Nanobody substitutions against a Nocardia Rieske protein

A tryptophan in a loop, followed by a proline and an aspartate, marked the site on this target, a Rieske (2Fe-2S) protein from Nocardia. The binder was a nanobody (VHH) of 119 residues. All structures and effects on binding were computed, and none was measured.

Target sequence: MNTSGEAIEFDPDSVRRAPRAVWPDTFQATANGRHYAIFRSGAKSFAVERFCPHKGADLTRRGLPDFGLGVVTCLAHAHAYRLSDGACTRADSCKVLPVFPVDPTMPTPTEPEETT

Starting nanobody: QVQLVESGGGLVQAGGSLRLSCGASGTISSALLMGWYRQASGKQRELVASITISGSTNYADSVKGRFTISRDNAKNTVYLQMNSLKPEDTAVYYCKAIRTDYSDYVEYWGQGTQVTVSS

Here is the predicted structure of the unmutated complex.
């Protein structure tokens, strides 16, 4: 299964900033009984299932996005997944981490407006 | 064998600027993430800023607009330009780098450099 082009509609009030994340703008959320990690950098964002397909490491803690390289890396065992199709970039891993777009209106902690 | 070495700390008056540098000794490939943390006396260490190998950044809210993180991938060096310094920025600043070689995740930390901002 390739990466879906459909944004996930997360359960209301389930989106929260992930504590102790390696990447500071990491959020956790749920939808349809599944858990997700959400990564943001400025206006760019994406979601993945929360637990790395290799051995289940928690990507809300151990996930490192790099939007310029187009990957998200699980730091537990250094498996990197392409954001374009979720494919693992290591030769010794065949597992896929599906990548989903995130609705740009996703609730996040409120920040003060810079103009008023 | 691999050590991160910070430099550029010191005493500065409020409103002033400092530039911190952190480089690796020894052989290290480009780090996936580099960053700066700080710890004020009696407080927990907190993130100040981080930067990925492609240049994507994140900042603590308390330093946004005043501090700028940058890196030189060829030198495996990370910098923190600190402007408009306040006494509240007084802390030991630690450099961090995260590297992987397909088998492990490794965190490297520097020993820290003191930044003191006088009123």
């Amino acid at each position: 299964m390739n990466t879906s082009g459909e944004a996930i509609e997360f359960d209301p009030d389930s989106v929260r900033r992930a504590p102790r994340a390696v990447w500071p703008d990491t959020f956790q959320a749920t939808a349809n009984g599944r858990h997700y990690a959400i990564f943001r950098s400025g206006a760019k964002s994406f979601a993945v299932e929360r637990f790395c397909p290799h051995k289940g490491a928690d990507l809300t803690r151990r996930g490192l996005p790099d939007f310029g390289l187009g990957v998200v890396t699980c730091l537990a065992h250094a498996h990197a997944y392409r954001l374009s199709d979720g494919a693992c970039t290591r030769a010794d891993s065949c597992k896929v981490l599906p990548v989903f777009p995130v609705d740009p209106t996703m609730p996040t902690p409120t920040e003060p407006e810079e103009t008023t | 064998q691999v050590q991160l070495v910070e430099s550029g700390g010191g005493l500065v008056q409020a409103g002033g600027s400092l530039r911190l540098s952190c480089g690796a000794s020894g052989t290290i490939s480009s780090a996936l993430l580099m960053g700066w943390y700080r710890q004020a006396s009696g407080k927990q260490r907190e993130l100040v800023a981080s930067i990925t190998i492609s240049g994507s950044t994140n900042y603590a809210d308390s330093v946004k607009g005043r501090f700028t993180i940058s890196r030189d991938n060829a030198k495996n060096t990370v910098y923190l330009q600190m402007n408009s310094l306040k006494p509240e920025d007084t802390a030991v600043y630690y450099c961090k780098a995260i590297r992987t070689d397909y088998s492990d995740y490794v965190e490297y930390w520097g020993q820290g450099t003191q930044v003191t901002v006088s009123s």

Numbering is sequential along each chain and follows no antibody scheme. In the starting model, the binder's CDR2 lay against the target's Trp23 and Asp66, CDR1 covered target Val22, Trp23 and Leu64, and CDR3 reached target Leu75. Each candidate was made from, and compared with, the best design so far, called the parent.

1. Y105W was expected to be a weaker binder. Tyr105 in CDR3 had rested against the target's Leu75, and tryptophan did the same. The larger ring found no new partner, though the contacts did not explain the decline.

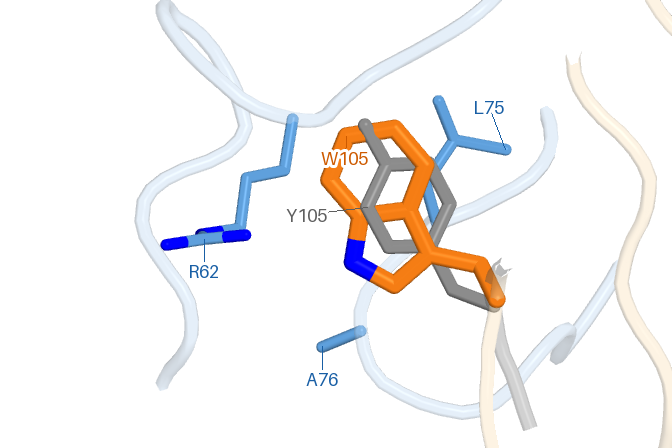
Y105W beside target Arg62, Leu75 and Ala76, with the old side chain gray, the new one orange and target residues blue. Throughout, dashed lines are the polar contacts of just the one model drawn; the description keeps to bonds found in a majority of the models.

2. S54A reduced predicted binding, and the candidate could not be placed reliably. Ser54 in CDR2 had hydrogen-bonded to target Asp66 and the Gly68 backbone while nestling against Gly68 and Leu69. Alanine lacks the hydroxyl, which probably helped anchor this loop.

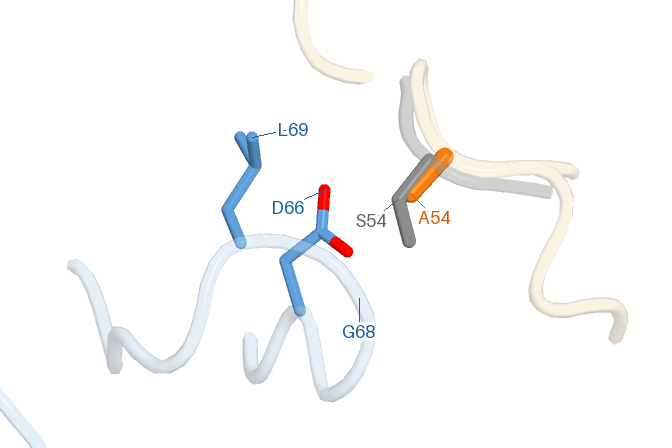
S54A with target Asp66, Gly68 and Leu69.

3. S54R + T57N was computed to be strongly unfavorable, leaving the binding geometry uncertain. In CDR2, Thr57 had only grazed target Trp23 and Ser41. Arginine could in principle pair with target Asp66, but may have been too long for the space serine filled. Neither substitution was tested alone.

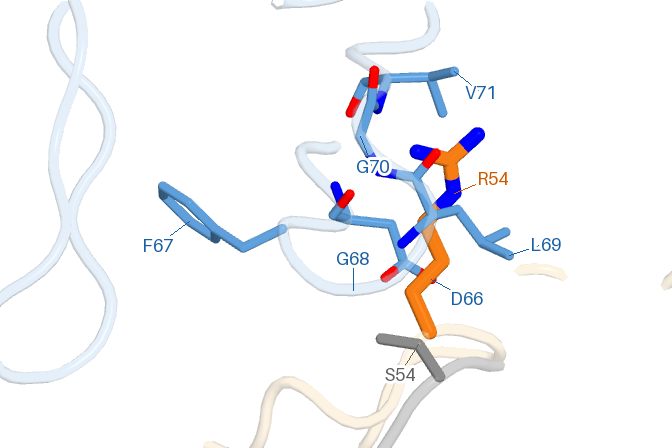
S54R overlaid on the parent's pose, near target Asp66, Gly68 and Leu69.

4. With S50R + T100Y, predicted affinity was much lower and no dependable pose emerged. Ser50 in CDR2 had brushed target Trp23 and Pro24, and Thr100 in CDR3 had brushed target Ala78. Either larger side chain could have crowded the interface.

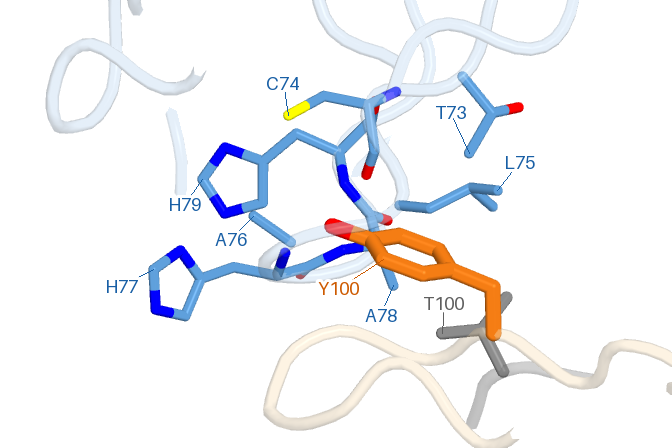
T100Y overlaid on the parent's pose, near target Leu75, His77 and Ala78.

5. S54V + T100M was expected to reduce affinity sharply, and its placement was unresolved. Valine could not supply Ser54's side-chain hydrogen bonds, while methionine added length near target Ala78. The result fitted a need for the serine hydroxyl, although T100M may have contributed.

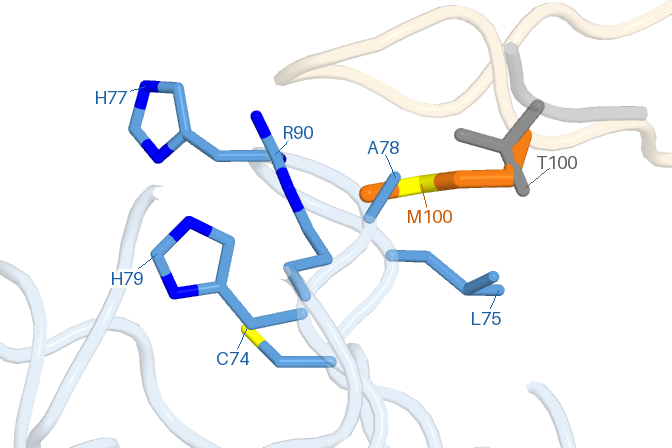
T100M overlaid on the parent's pose, near target His77, Ala78 and Arg90.

6. Y102D left predicted binding essentially unchanged. Tyr102 in CDR3 had made glancing contact with target His77, Ala78 and Arg90, and aspartate formed a salt bridge with Arg90. An exposed ion pair may only repay the cost of shedding water. The starting design remained the parent.

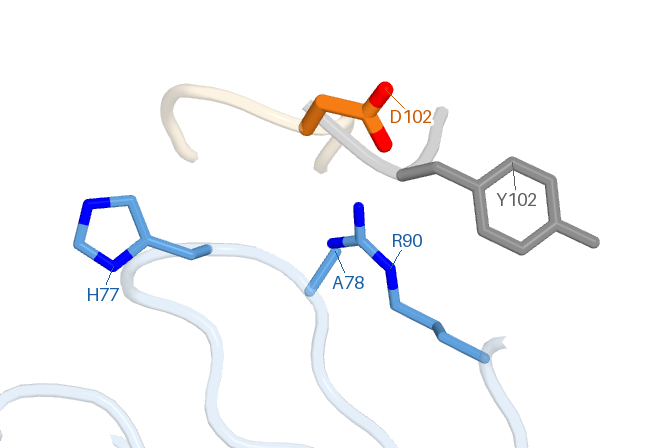
Y102D with target His77, Ala78 and Arg90.

7. For T52N + Y102R, predicted affinity was lower and the pose was doubtful. Thr52 in CDR2 had pressed against target Trp23 and hydrogen-bonded to Asp66, a dual role helped by its methyl and hydroxyl groups. Asparagine lacks that methyl, and Arg102 may have been repelled by target Arg90. The two effects could not be separated.

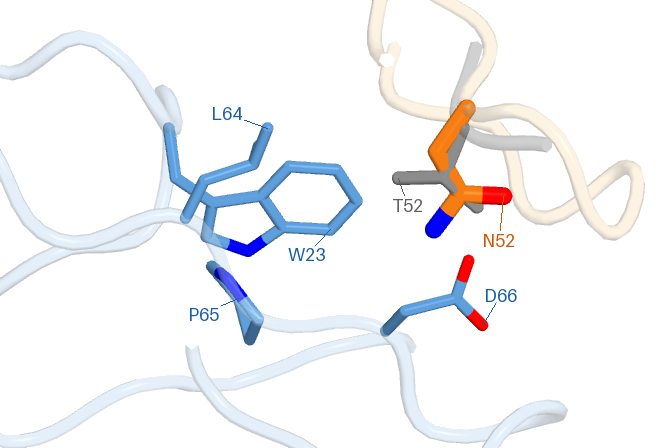
T52N with target Trp23, Leu64, Pro65 and Asp66.

8. S56R was expected to be a far weaker binder, with no settled position on the target. Ser56 in CDR2 had lightly touched target Trp23, Ser41, Asp66, Phe67 and Gly68. So many neighbors suggested a confined space, poorly suited to a long, charged side chain.

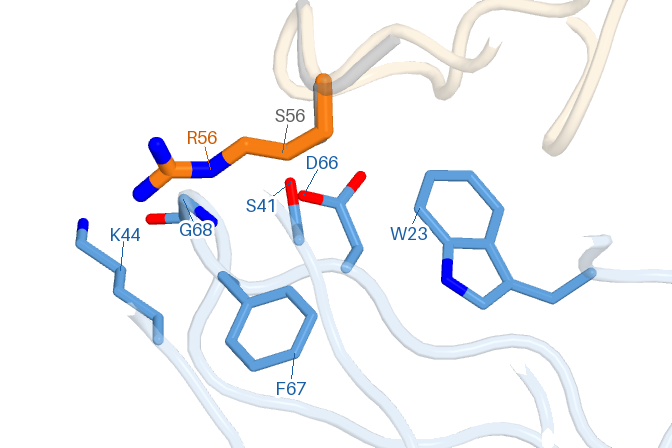
S56R overlaid on the parent's pose, near target Ser41, Lys44, Asp66 and Phe67.

9. S50T + S56P greatly reduced predicted binding, and the complex was poorly defined. Threonine added a branch beside target Trp23 and Pro24. Proline removed a hydroxyl and a backbone NH near target Phe67 and would stiffen CDR2. Either could have disturbed the fit.

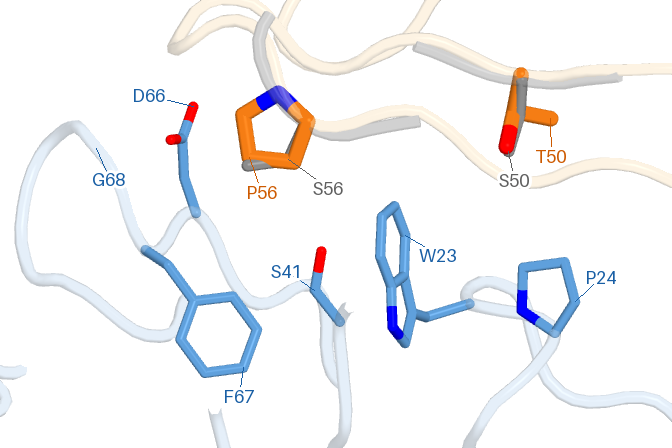
S50T + S56P overlaid on the parent's pose, near target Trp23, Pro24, Asp66 and Phe67.

10. D101S + S103N was computed to be favorable. Neither CDR3 position had held a steady target contact; afterwards Ser101 still had none, and Asn103 merely skimmed target Ala76. The benefit may have come from loop shape or the removal of a charge, but could not be assigned to either substitution. This candidate became the parent.

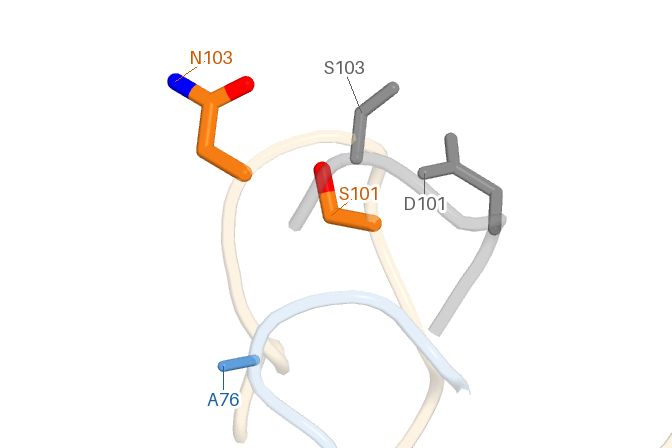
D101S + S103N near target Ala76, with the earlier binder overlaid on the new pose.

11. Y105L was expected to reduce affinity. In the new parent, Tyr105 lay against target Val22, Arg62 and Leu75, whereas leucine reached Leu75 and Ala78. In CDR1, Leu32 also lost target Leu64, and Leu33 lost Val22 and Trp23. Together with Y105W, this suggested that tyrosine's size and shape suited the position.

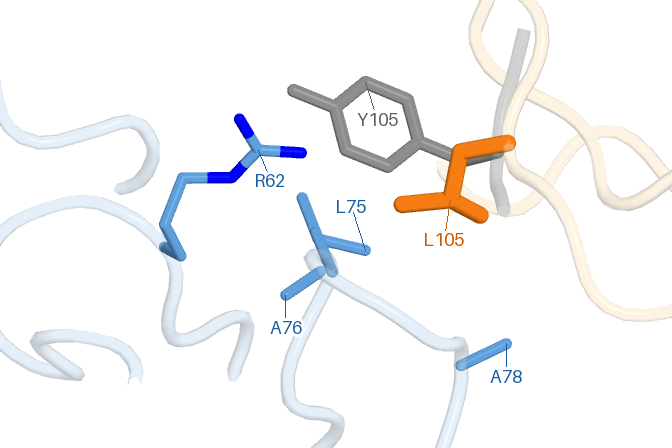
Y105L near target Arg62, Leu75 and Ala78, with the earlier binder overlaid on the new pose.

12. Predicted affinity was lower with D104P. Asp104 in CDR3 had formed a salt bridge with target Arg62, while proline only grazed Ala76. Binder Leu33 lost target Val22, and the hydrogen bonds from Ser56 to target Phe67 and from Thr57 to target Ser41 disappeared. The missing charge or a stiffer loop may have shifted the whole binder.

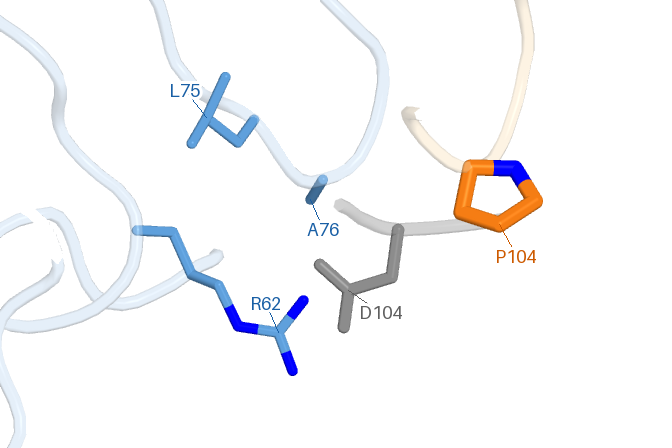
D104P with target Arg62, Leu75 and Ala76.

13. L33N was computed to be highly unfavorable, and no trustworthy arrangement was found. Leu33 in CDR1 had covered target Val22, Trp23 and Leu64. A polar amide was probably a poor match for three nonpolar partners.

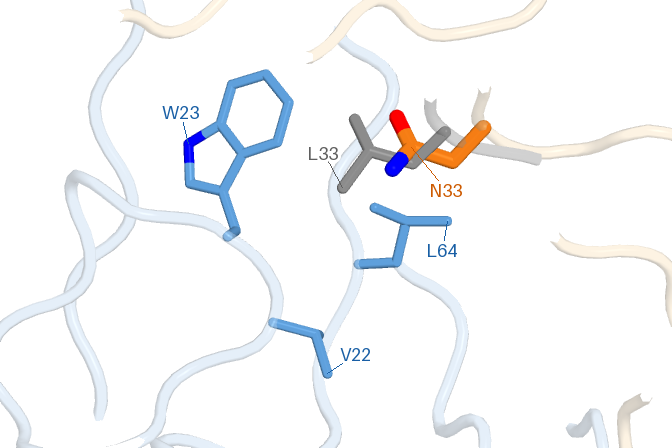
L33N with target Val22, Trp23 and Leu64.

14. N58A improved predicted binding. Asn58 in CDR2 had contacted target Trp23, Pro24 and Asp25, with a hydrogen bond to the last. Alanine gave up that bond but kept Trp23 and Pro24, and binder Ser50 gained contact with Pro24. A snugger nonpolar fit apparently outweighed the hydrogen bond, and the substitution was carried forward.

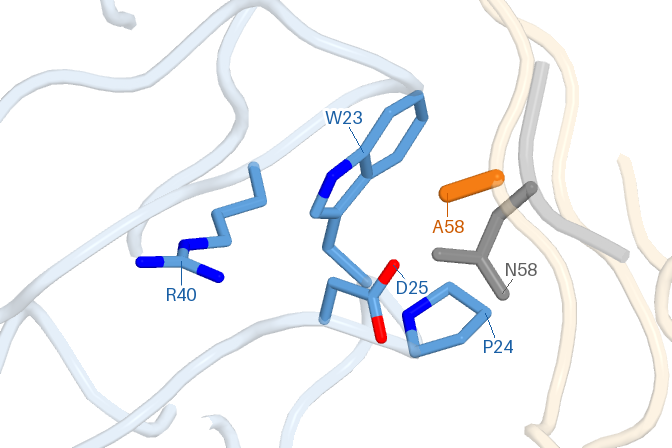
N58A with target Trp23, Pro24, Asp25 and Arg40.

15. L32R + S50A was expected to be a much weaker binder and could not be positioned with confidence. Leu32 in CDR1 had leaned on target Leu64. In this parent, Ser50 hydrogen-bonded to the target's Val22 backbone and sat against Trp23 and Pro24. A charge on the hydrophobic patch, the missing hydroxyl, or both could have been responsible.

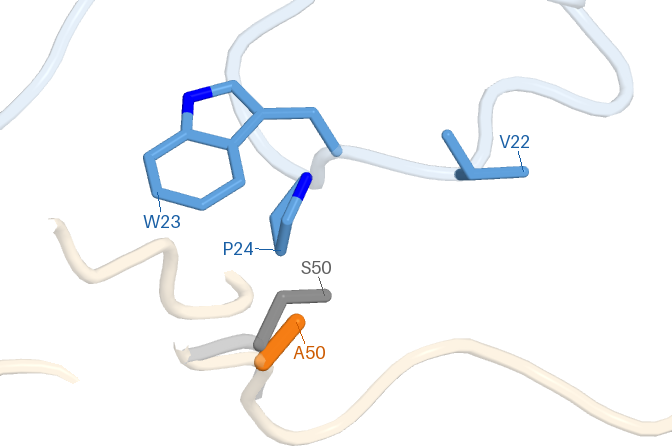
S50A overlaid on the parent's pose, near target Val22, Trp23 and Pro24.

16. T52D lowered predicted affinity steeply and left the pose undetermined. Thr52 had fitted against target Trp23, Leu64 and Asp66, hydrogen-bonding to the aspartate. A carboxylate would likely repel Asp66 and, like the earlier asparagine, offered no methyl to the nonpolar neighbors.

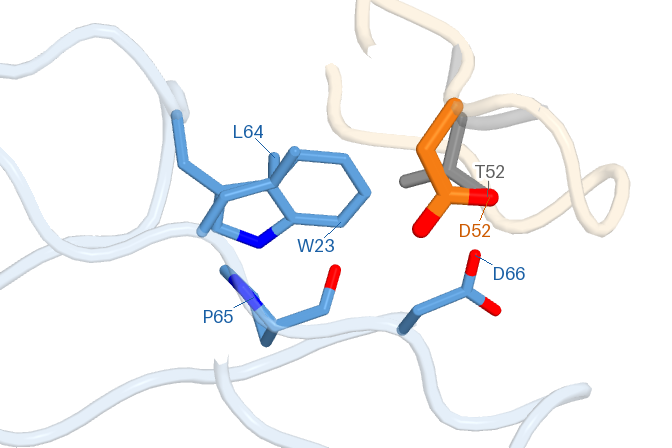
T52D overlaid on the parent's pose, near target Trp23, Leu64 and Asp66.

17. Predicted binding was reduced by L33I. Of leucine's three target partners, isoleucine kept Leu64 but lost Val22 and Trp23, and binder Ser56 lost its hydrogen bond to the target's Phe67 backbone. Hydrophobicity alone seemed insufficient, since branching closer to the backbone changes where the side chain reaches.

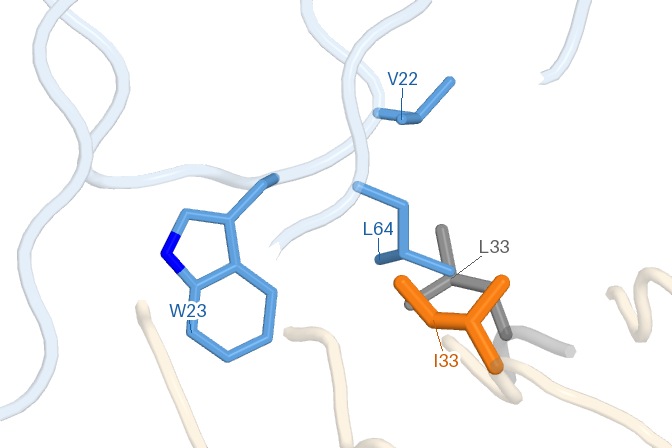
L33I with target Val22, Trp23 and Leu64.

18. S50Q was computed to be very unfavorable. Glutamine preserved the hydrogen bond to the target's Val22 backbone but lost serine's close fit with Trp23 and Pro24, and binder Leu33 lost Val22. The longer side chain probably held the surfaces apart.

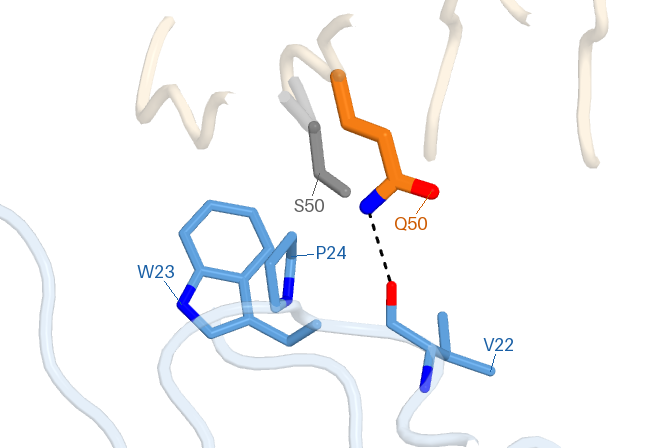
S50Q with target Val22, Trp23 and Pro24.

19. A31F was expected to enhance affinity. Neither alanine nor phenylalanine at this CDR1 position touched the target steadily, although binder Ala58 gained contact with target Asp25. The contacts offered little explanation, and an indirect effect on CDR1 shape was possible. The substitution was kept.

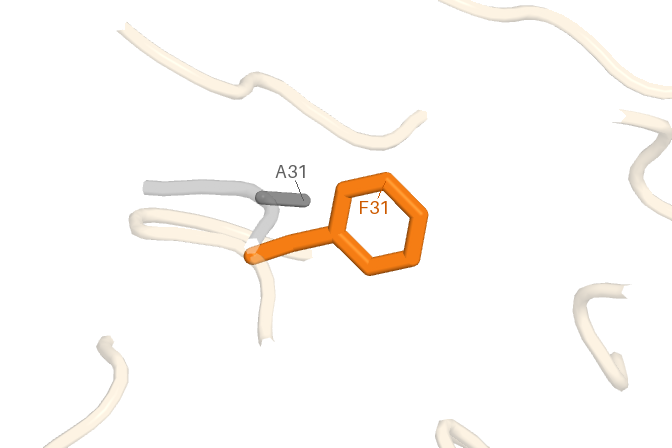
A31F, with no target residue close enough to be drawn.

The best design overall carried A31F + N58A + D101S + S103N. It had a confidently modelled interface and was expected to be a far stronger binder than the starting nanobody.

Final nanobody: QVQLVESGGGLVQAGGSLRLSCGASGTISSFLLMGWYRQASGKQRELVASITISGSTAYADSVKGRFTISRDNAKNTVYLQMNSLKPEDTAVYYCKAIRTSYNDYVEYWGQGTQVTVSS

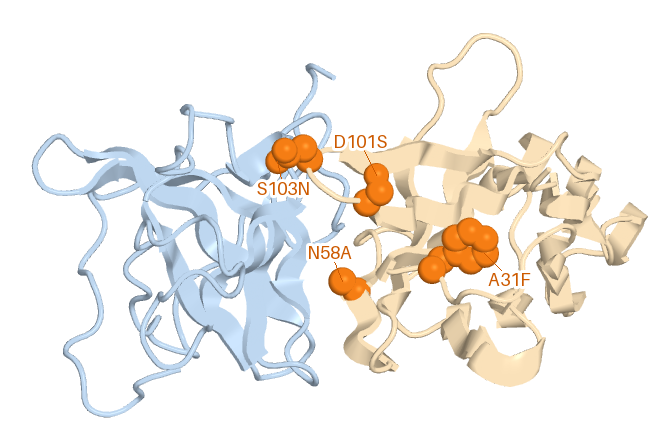
The final complex, with the target pale blue, the binder pale orange and side chains that differ from the start as orange spheres.

The predictions favored a binder that covered the target's Val22, Trp23, Pro24 and Leu64 with closely fitting side chains. Leucine at binder position 33 was preferred to both a polar residue and its own isomer, with Leu32 and framework Leu47 extending the cover. Position 58 did better with a small nonpolar residue than with a hydrogen-bonding amide.

Small hydroxyl-bearing residues were favored in CDR2: Ser50 against target Pro24, Thr52 and Ser54 bonding to target Asp66, and Ser56 bonding to the target's Phe67 backbone. In CDR3, Tyr105 was preferred against target Leu75. Asp104 was better than proline, although its salt bridge was not among the final model's contacts. The gains involving positions 31, 101 and 103 appeared largely indirect.

The predictions argued against long side chains at binder positions 50 and 56, a negative charge at 52, loss of the hydroxyl at 54, and polarity at 33. An added salt bridge to target Arg90 brought no predicted benefit, so preserving the compact fit around target Trp23 and Asp66 appeared to matter more.